# A nanobody against a DUF4296 protein from Flavobacterium

A glutamate stands on a helix of the target, a DUF4296 domain-containing protein from Flavobacterium, offering its charged oxygens to hydrogen-bond donors. The starting nanobody meets it with its CDR2 loop, while CDR1 and CDR3 reach nearby glutamines, lysines and hydrophobic side chains. All structures and outcomes here are computed, and none has been checked by experiment.

Target sequence: MKTIMSFLFVLVLSISSYAQEKNITPQNKLQADIKNGTVTLYVLSGIVSSATPADKGFLEKYNVKYHDFGCVIPENIDYYREYNLLVLQYLKKKFGTKWEKDVRKNILGSKEWKTKK

Starting nanobody: QVQLVESGGGSVQAGGSLRLSCAASGTISFILLYGWFRQAPGKEREGVAALYKGTGSTYYADSVKGRFTVSLDNAKNTVYLQMNSLKPEDTALYYCAAMTLNLGDDDDNLFKWYWGQGTQVTVSA

A model of the two together, with the target as the first chain:
Amino acid sequence: MKTIMSFLFVLVLSISSYAQEKNITPQNKLQADIKNGTVTLYVLSGIVSSATPADKGFLEKYNVKYHDFGCVIPENIDYYREYNLLVLQYLKKKFGTKWEKDVRKNILGSKEWKTKK
Amino acid sequence: QVQLVESGGGSVQAGGSLRLSCAASGTISFILLYGWFRQAPGKEREGVAALYKGTGSTYYADSVKGRFTVSLDNAKNTVYLQMNSLKPEDTALYYCAAMTLNLGDDDDNLFKWYWGQGTQVTVSA
């Protein structure tokens, strides 16, 4: 039942916090990041930073920061794309839609978010 | 709030194929992830496959990679598990699961899981 299922997923979560480890899922990372106050939106901006003036207010209002991979494509980019989409779902449920005007437009997963799968 | 109904289980000889279906109803727009799990007699329930709705990305247990495929038909709100090259070791009760965010609960229970009743798959030698 759901107690047994929760126990099994907790065991998987306790193995590693490494983003590249197959033992930590995007949803378990988000759960840990909310608890630790380390929720992050991942960006692959290329050689020029995509930072905006809204970033400071975004961090203050929502406690979400950015991590920019720059030109270096991470080994499992889809992991970070899915993690970001989960963060956006979390923000929508917790804060409504007002954050959308302040978030950077080029985070991983922004196309998927806008196309409504 | 989410109801899941599995179908497509049955008996098949080793090397055969089956396709499991899972029809989702209720507040399905809040589903973030579909999963397939299985439980063989005397063993603990284990994850088999997962599909993330946001990216469409899929993940598989090592024991089924290359043989099983999870997919989603958004129009029918139905997730499938195509099982090929079946082995007797795949014999189990297969469960469909769906995950939503569970805001408003304590910090240790961020996600809510919904489960179907399961469908039996039996693979004979």
């Amino acid at each position: 039942m759901k107690t047994i299922m929760s126990f099994l997923f907790v065991l998987v979560l306790s193995i590693s916090s490494y983003a590249q480890e197959k033992n930590i899922t995007p949803q378990n990372k988000l759960q840990a990041d909310i608890k630790n106050g380390t929720v992050t939106l991942y960006v692959l901006s290329g050689i020029v930073s995509s930072a905006t003036p809204a970033d400071k207010g975004f961090l203050e209002k929502y406690n979400v920061k950015y991590h920019d991979f720059g030109c270096v494509i991470p080994e499992n980019i889809d992991y970070y794309r899915e993690y970001n989409l989960l963060v956006l779902q979390y923000l929508k449920k917790k804060f409504g839609t007002k954050w959308e005007k302040d978030v950077r437009k080029n985070i991983l997963g922004s196309k998927e978010w806008k196309t409504k799968k | 709030q989410v109801q899941l109904v599995e179908s497509g289980g049955g008996s098949v000889q080793a090397g055969g194929s089956l396709r499991l279906s899972c029809a989702a109803s209720g507040t399905i727009s809040f589903i973030l992830l579909y999963g397939w799990f299985r439980q063989a007699p005397g063993k603990e329930r284990e994850g088999v496959a997962a599909l993330y709705k946001g990216t469409g990305s899929t993940y598989y247990a090592d024991s089924v990679k290359g043989r099983f495929t999870v997919s989603l038909d958004n129009a029918k709100n139905t997730v499938y598990l195509q099982m090929n090259s079946l082995k007797p070791e795949d014999t189990a009760l297969y469960y469909c699961a769906a995950m939503t965010l569970n805001l408003g609960d304590d910090d240790d229970n961020l996600f809510k899981w919904y489960w179907g009743q399961g469908t039996q798959v039996t693979v004979s030698a």

Numbering runs sequentially along each chain and follows no antibody scheme. Each step makes replacements in the baseline, the best nanobody so far, and is compared with it.

## 1. Leu32Ile, Tyr59Phe and Phe111Tyr

The binder's Leu32 in CDR1 rests against the target's Leu86 and Gln89. Tyr59 in CDR2 grazes target Tyr79, and Phe111 in CDR3 lies on target Gln27.

Together, the replacements are predicted to weaken binding greatly, and no reliable pose emerges. Isoleucine branches closer to the backbone than leucine and might fit poorly, but this step cannot separate the causes.

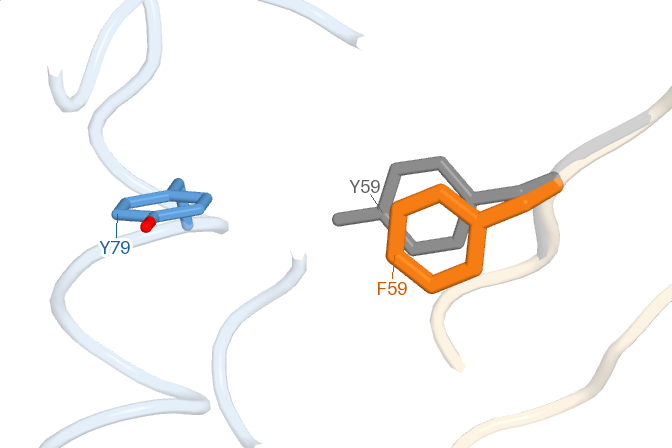
Tyr59Phe near target Tyr79, overlaid on the earlier pose, with the old side chain gray, the new one orange and target residues blue. These views use one predicted model apiece and draw its polar contacts as dashes; only those that persist from model to model count as bonds in the text.

## 2. Leu32Ala, Tyr52Ser and Thr55Pro

Besides Leu32, this step changes two CDR2 residues. Tyr52 lies against the target's Pro26, Gln27 and Glu82, the glutamate introduced above, and hydrogen-bonds to Gln27. Thr55 contacts target Arg81 and Glu82, bonding to the latter through both backbone and side chain.

Predicted affinity is far lower, and the placement is uncertain. Alanine and serine give up packing surface, while proline has neither a hydroxyl nor a backbone NH. Any of these losses could matter.

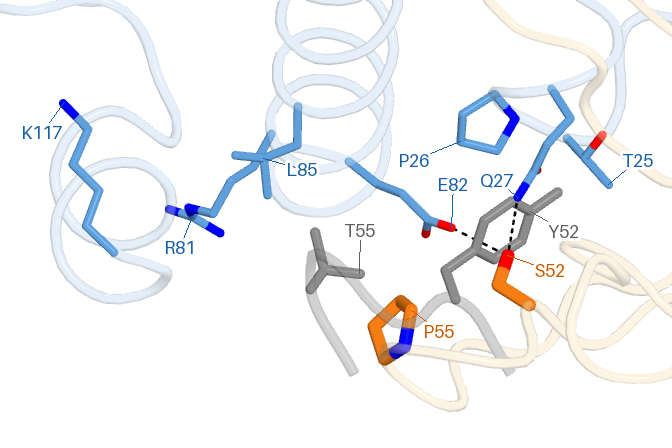
Tyr52Ser and Thr55Pro with target Pro26, Gln27, Arg81 and Glu82.

## 3. Gly54Ala, Asn109Gly and Lys112Tyr

Gly54 in CDR2 brushes the target's Glu82, Leu85 and Glu112. In CDR3, Asn109 skims target Gln31, and Lys112 has no consistent partner.

The combination is predicted to be very harmful, leaving no trustworthy pose. Such faint contacts do not explain the result, though adding or removing glycine can alter a loop's shape.

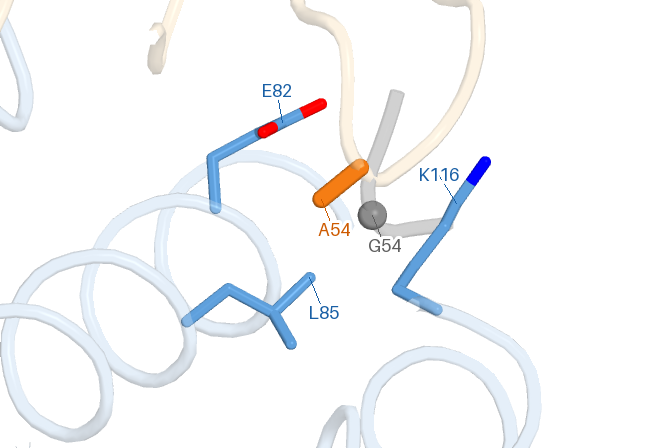
Gly54Ala beside target Glu82, Leu85 and Lys116.

## 4. Leu33Pro, Thr55Ser and Leu110Gly

Leu33 in CDR1 just reaches the target's Gln27, and Thr55 sits on target Arg81 and Glu82. Leu110 in CDR3 covers target Leu30, Gln31 and Ile34.

This variant is predicted to bind much worse and cannot be placed with confidence. Glycine removes a hydrophobic contact, proline constrains the backbone, and serine lacks threonine's methyl group, so there are several plausible causes.

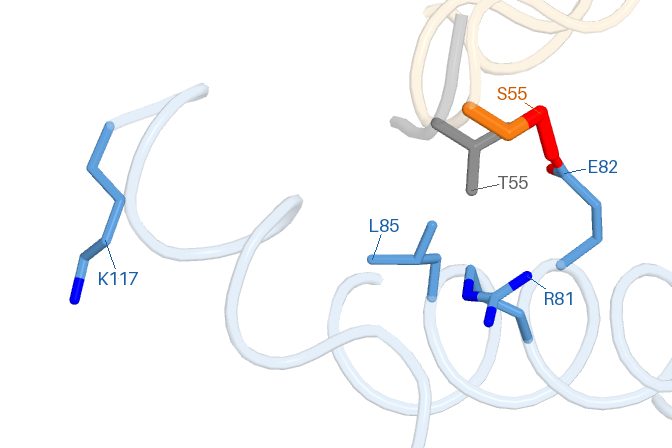
Thr55Ser near target Arg81, Glu82 and Leu85.

## 5. Tyr52Trp, Tyr59His and Asn109Lys

The binder's Tyr52 spans the target's Pro26, Gln27 and Glu82. Tyr59 and Asn109 only brush target Tyr79 and Gln31, respectively.

These replacements are predicted to diminish binding sharply, with no dependable pose. Tryptophan is aromatic but bulkier than tyrosine and lacks its hydroxyl, so it may not suit position 52. The other replacements could also contribute.

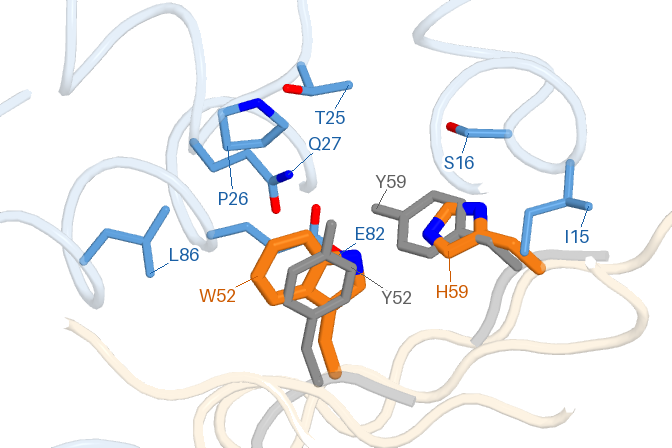
Tyr52Trp and Tyr59His with target residues including Pro26, Gln27 and Glu82.

## 6. Leu103Thr, Gly104Tyr and Asp107Ile

All of these lie in CDR3. Leu103 leans on the target's Tyr90, Lys93 and Lys94, Gly104 has no regular contact, and Asp107 grazes target Gln31.

The set is predicted to strengthen binding and becomes the baseline. The pose shifts: Ile107 packs against target Ile34 and Lys35 and makes a backbone hydrogen bond with Gln31. Thr103 only skims target Lys93, and Tyr104 has no steady partner. A hydrophobic side chain plausibly suits Ile34 and the lysine's carbon chain better than aspartate does, although its share of the gain is unknown.

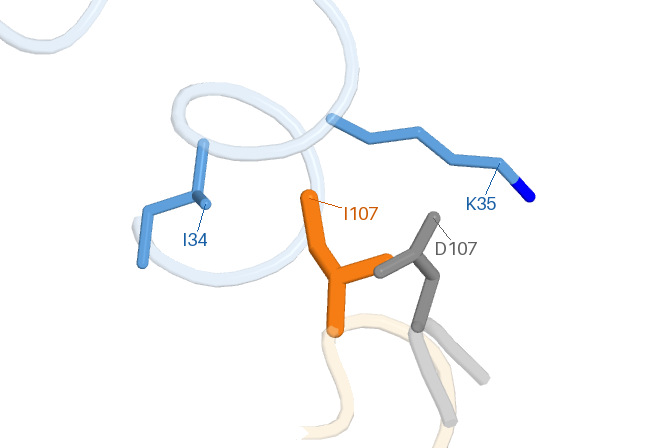
Asp107Ile beside target Ile34 and Lys35.

## 7. Tyr52Asn, Tyr59Trp and Thr103Ser

In this baseline, Tyr52 keeps its contacts with the target's Pro26, Gln27 and Glu82. Tyr59 now rests on Glu82 as well, and Thr103 brushes target Lys93.

Predicted affinity falls steeply, and no convincing pose remains. Asparagine cannot match a ring's packing surface, and tryptophan may crowd position 59, but neither is tested alone.

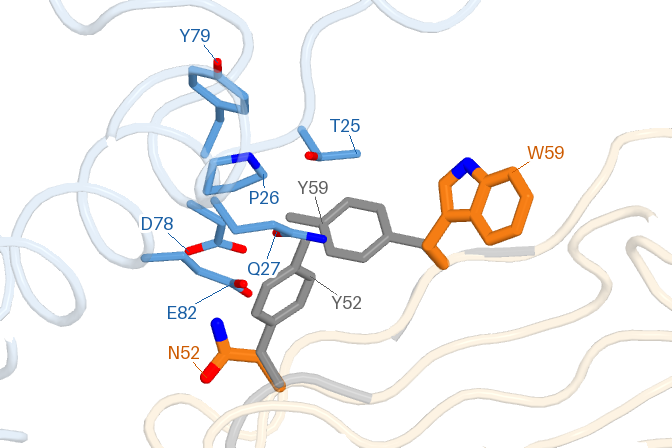
Tyr52Asn and Tyr59Trp, overlaid on the earlier pose, with target Gln27, Tyr79 and Glu82.

## 8. Ser57Thr, Leu101Pro and Thr103Val

Ser57 in CDR2 hydrogen-bonds to the target's Glu82. In CDR3, Leu101 lies against target Gln89 and Lys93, with Thr103 at the edge of that lysine.

Binding is predicted to be much weaker, and the position of the nanobody is unresolved. Proline may both distort CDR3 and sacrifice leucine's packing, though the accompanying replacements cannot be excluded.

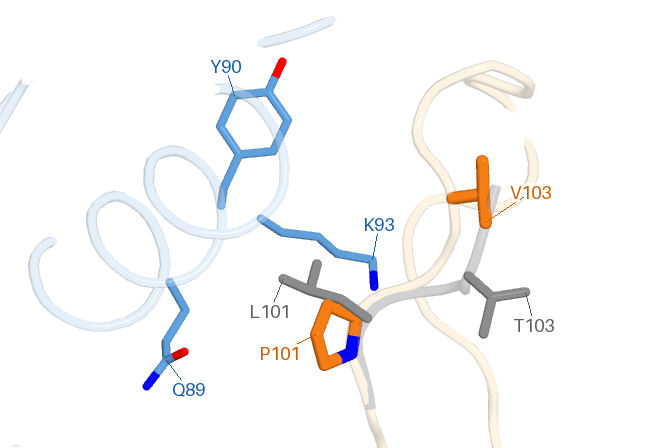
Leu101Pro and Thr103Val, overlaid on the earlier pose, near target Gln89, Tyr90 and Lys93.

## 9. Thr103Ser

This step removes only the methyl group of Thr103, which lightly touches the target's Lys93.

The replacement is predicted to be harmless, with no clear gain, so the baseline stays. Ser103 has no lasting contact. As the pose shifts, Leu101 and Tyr104 pick up target Tyr90, while other contacts lapse, including Ser57's bond to target Glu82. The methyl seems dispensable, which points to the CDR2 replacements as the trouble in step 7.

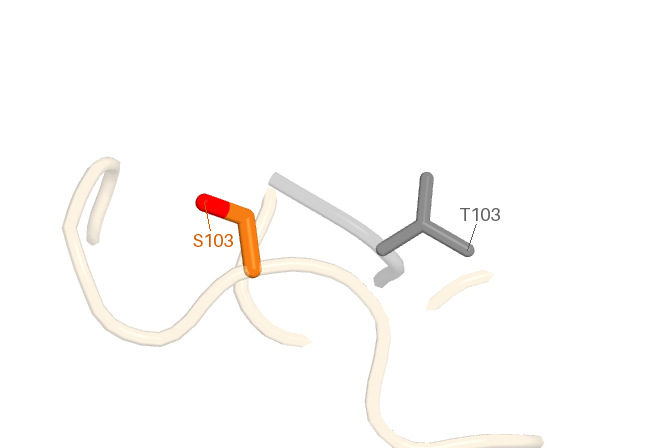
Thr103Ser, with the old binder overlaid on the new pose and no target residue near enough to draw.

## 10. Gly54Ser, Thr55Asp and Ile107Asp

Gly54 skims the target's Leu85, Glu112 and Lys116. Thr55 contacts target Arg81 and bonds to Glu82, while Ile107 engages target Gln31, Ile34 and Lys35.

The predicted effect is severely harmful, and no pose is credible. Aspartate at 55 would put negative charge beside Glu82 and lose threonine's hydroxyl and methyl. Reverting 107 also surrenders hydrophobic packing. The individual costs remain unknown.

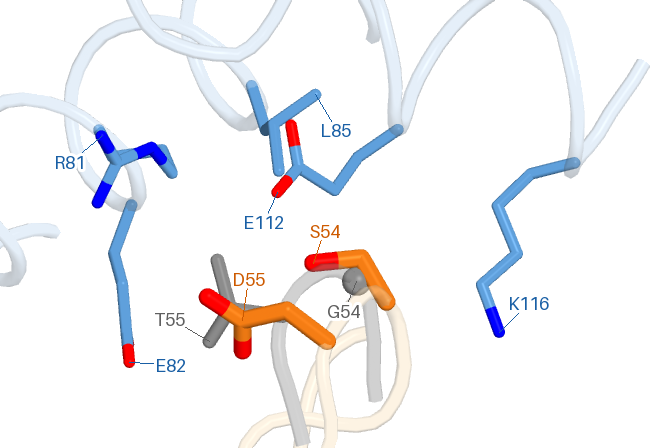
Gly54Ser and Thr55Asp, overlaid on the earlier pose, near target Arg81, Glu82 and Leu85.

## 11. Tyr59Phe

Tyr59, whose ring rests on the target's Glu82, loses only its hydroxyl.

This replacement is predicted to be helpful and is carried forward. Phe59 packs against target Asp78, Tyr79 and Glu82. Thr55 and Ser57 gain backbone hydrogen bonds to Glu82, and Thr55 also reaches target Glu112. The plainer ring may let CDR2 settle closer. Tyr59Phe was also part of step 1, on a different baseline, so a losing combination can conceal a useful replacement.

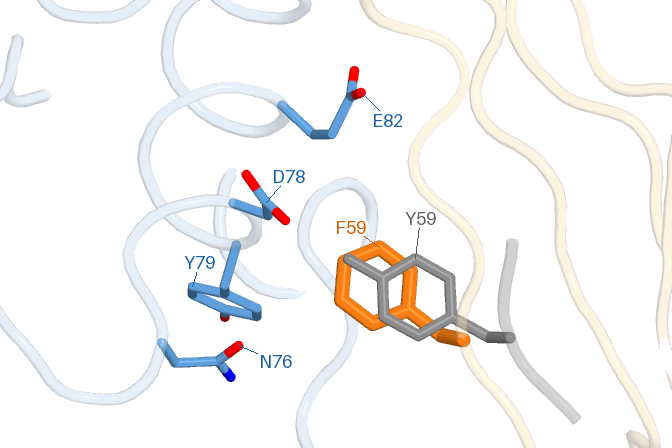
Tyr59Phe with target Asp78, Tyr79 and Glu82.

## 12. Tyr52Asn, Thr55Ile and Ser57His

These binder residues surround the target's Glu82. Thr55 and Ser57 hydrogen-bond to it, and Tyr52 lies against it while bonding to target Gln27.

The variant is predicted to bind far worse, without a reliable pose. Every replacement removes a hydroxyl and changes the side chain's size, probably disrupting this polar cluster.

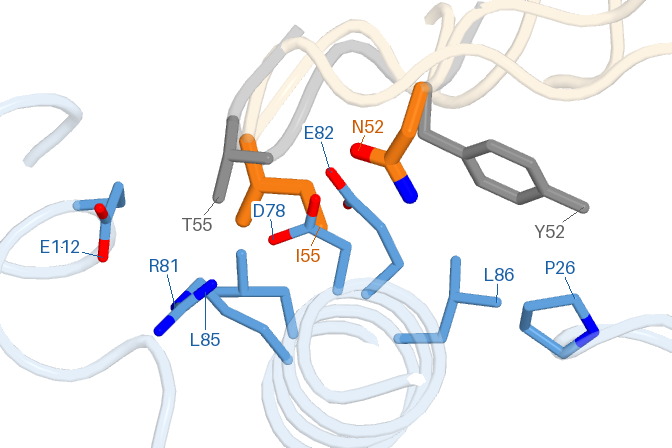
Thr55Ile and Tyr52Asn, overlaid on the earlier pose, with target Pro26, Arg81 and Glu82.

## 13. Tyr52Lys

Here Tyr52 alone changes, from a ring against the target's Pro26, Gln27 and Glu82 to a flexible, positive chain.

Lysine is predicted to diminish binding drastically, and the pose becomes uncertain. A possible salt bridge to Glu82 evidently does not compensate. Variants carrying serine, tryptophan or asparagine here also fare badly, suggesting that tyrosine's ring size and hydroxyl together suit the site.

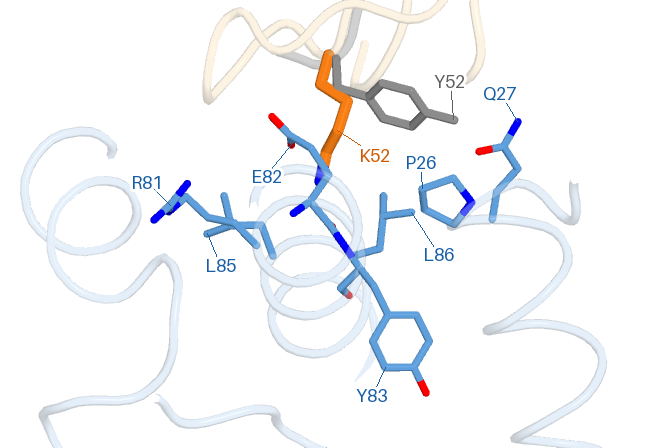
Tyr52Lys, overlaid on the earlier pose, among target Pro26, Gln27 and Glu82.

## 14. Ser29Asp, Asn102Glu and Phe111Tyr

Ser29 in CDR1 has no steady partner. In CDR3, Asn102 makes a backbone hydrogen bond with the target's Lys93, and Phe111 lies on target Gln27.

The trio is predicted to boost binding and becomes the baseline. In a shifted pose, Tyr111 keeps its packing and bonds to Gln27's backbone, presumably through the added hydroxyl. Asp29 makes a backbone hydrogen bond with target Gln89, and the binder's Phe30 settles on target Gln89, Lys92 and Lys93. Glu102 only grazes Lys93, and Ser57 loses its bonds to target Glu82. Added negative charge may suit the nearby lysines, but no replacement can take sole credit.

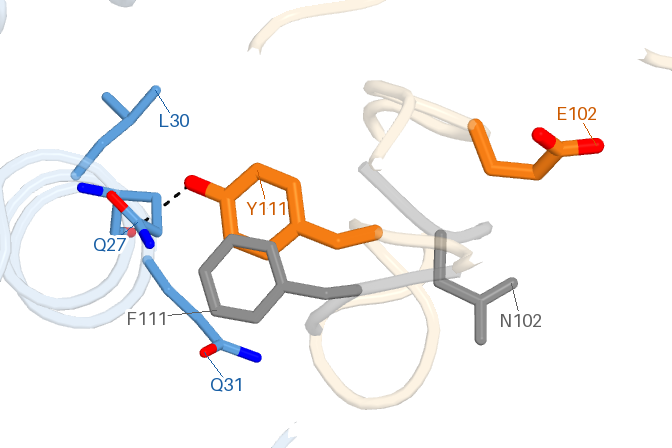
Phe111Tyr and Asn102Glu, with the old binder overlaid on the new pose, alongside target Gln27, Leu30 and Gln31.

## 15. Asp29Ser, Ile31Val and Gly35Ser

In CDR1, Asp29 has its backbone bond with the target's Gln89, Ile31 brushes the same glutamine, and Gly35 has no regular contact.

Predicted affinity is lower, so the baseline stays. None of the new residues holds a steady contact. The pose shifts, and Phe30 leaves target Gln89, Lys92 and Lys93, a loss that new packing by Thr55, Phe59 and Leu110 apparently cannot offset. Asp29 may help seat CDR1, although it is not changed alone.

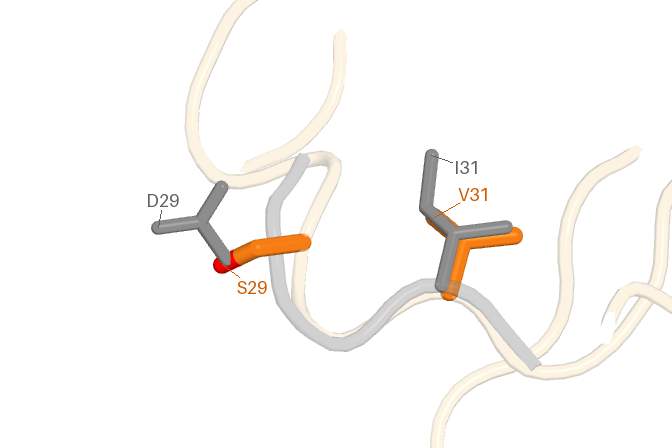
Asp29Ser and Ile31Val, with the old binder overlaid on the new pose and no target residue near enough to draw.

## What this target wants from a binder

The best design comes from step 14 and carries Ser29Asp, Tyr59Phe, Asn102Glu, Leu103Thr, Gly104Tyr, Asp107Ile and Phe111Tyr. It is predicted to bind far better than the start, with a confidently modelled interface.

Final nanobody: QVQLVESGGGSVQAGGSLRLSCAASGTIDFILLYGWFRQAPGKEREGVAALYKGTGSTFYADSVKGRFTVSLDNAKNTVYLQMNSLKPEDTALYYCAAMTLETYDDIDNLYKWYWGQGTQVTVSA

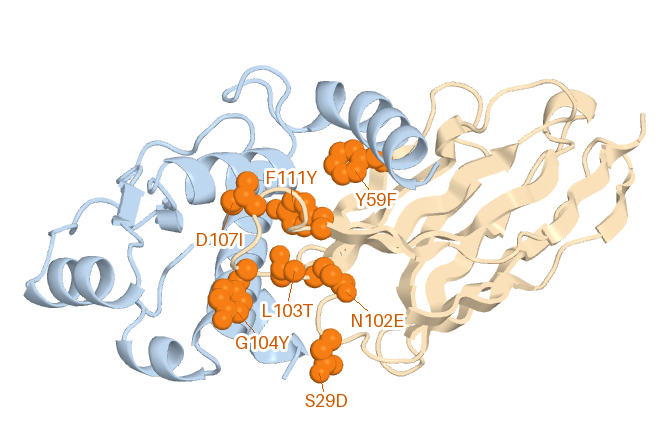
The final complex, with the target pale blue, the binder pale orange and side chains that differ from the start as orange spheres.

Around the target's Gln27 and Glu82, the predictions favor side chains that both pack and hydrogen-bond: binder Tyr52, Thr55 and Tyr111, with Met99 adding packing on Gln27. Phenylalanine is favored over tyrosine at 59, although its contacts do not persist in the final pose.

Along the target's stretch from Leu86 to Lys94, they favor hydrophobic and aromatic residues. The binder's Phe30, Leu32 and Leu101 lie here, as does Tyr104, which now rests on target Tyr90, Lys93 and Lys94. Asp29 adds a backbone bond at the edge. Target Gln31 and Ile34 suit the aliphatic Ile107 and Leu110, while binder position 103 accepts threonine or serine.

The clearest thing to avoid is replacing Tyr52. With less certainty, because they are tested only in combinations, the predictions also disfavor changing Leu32, Gly54 or Thr55, placing prolines in the contact loops, and stripping the hydrophobic side chains from 107 and 110.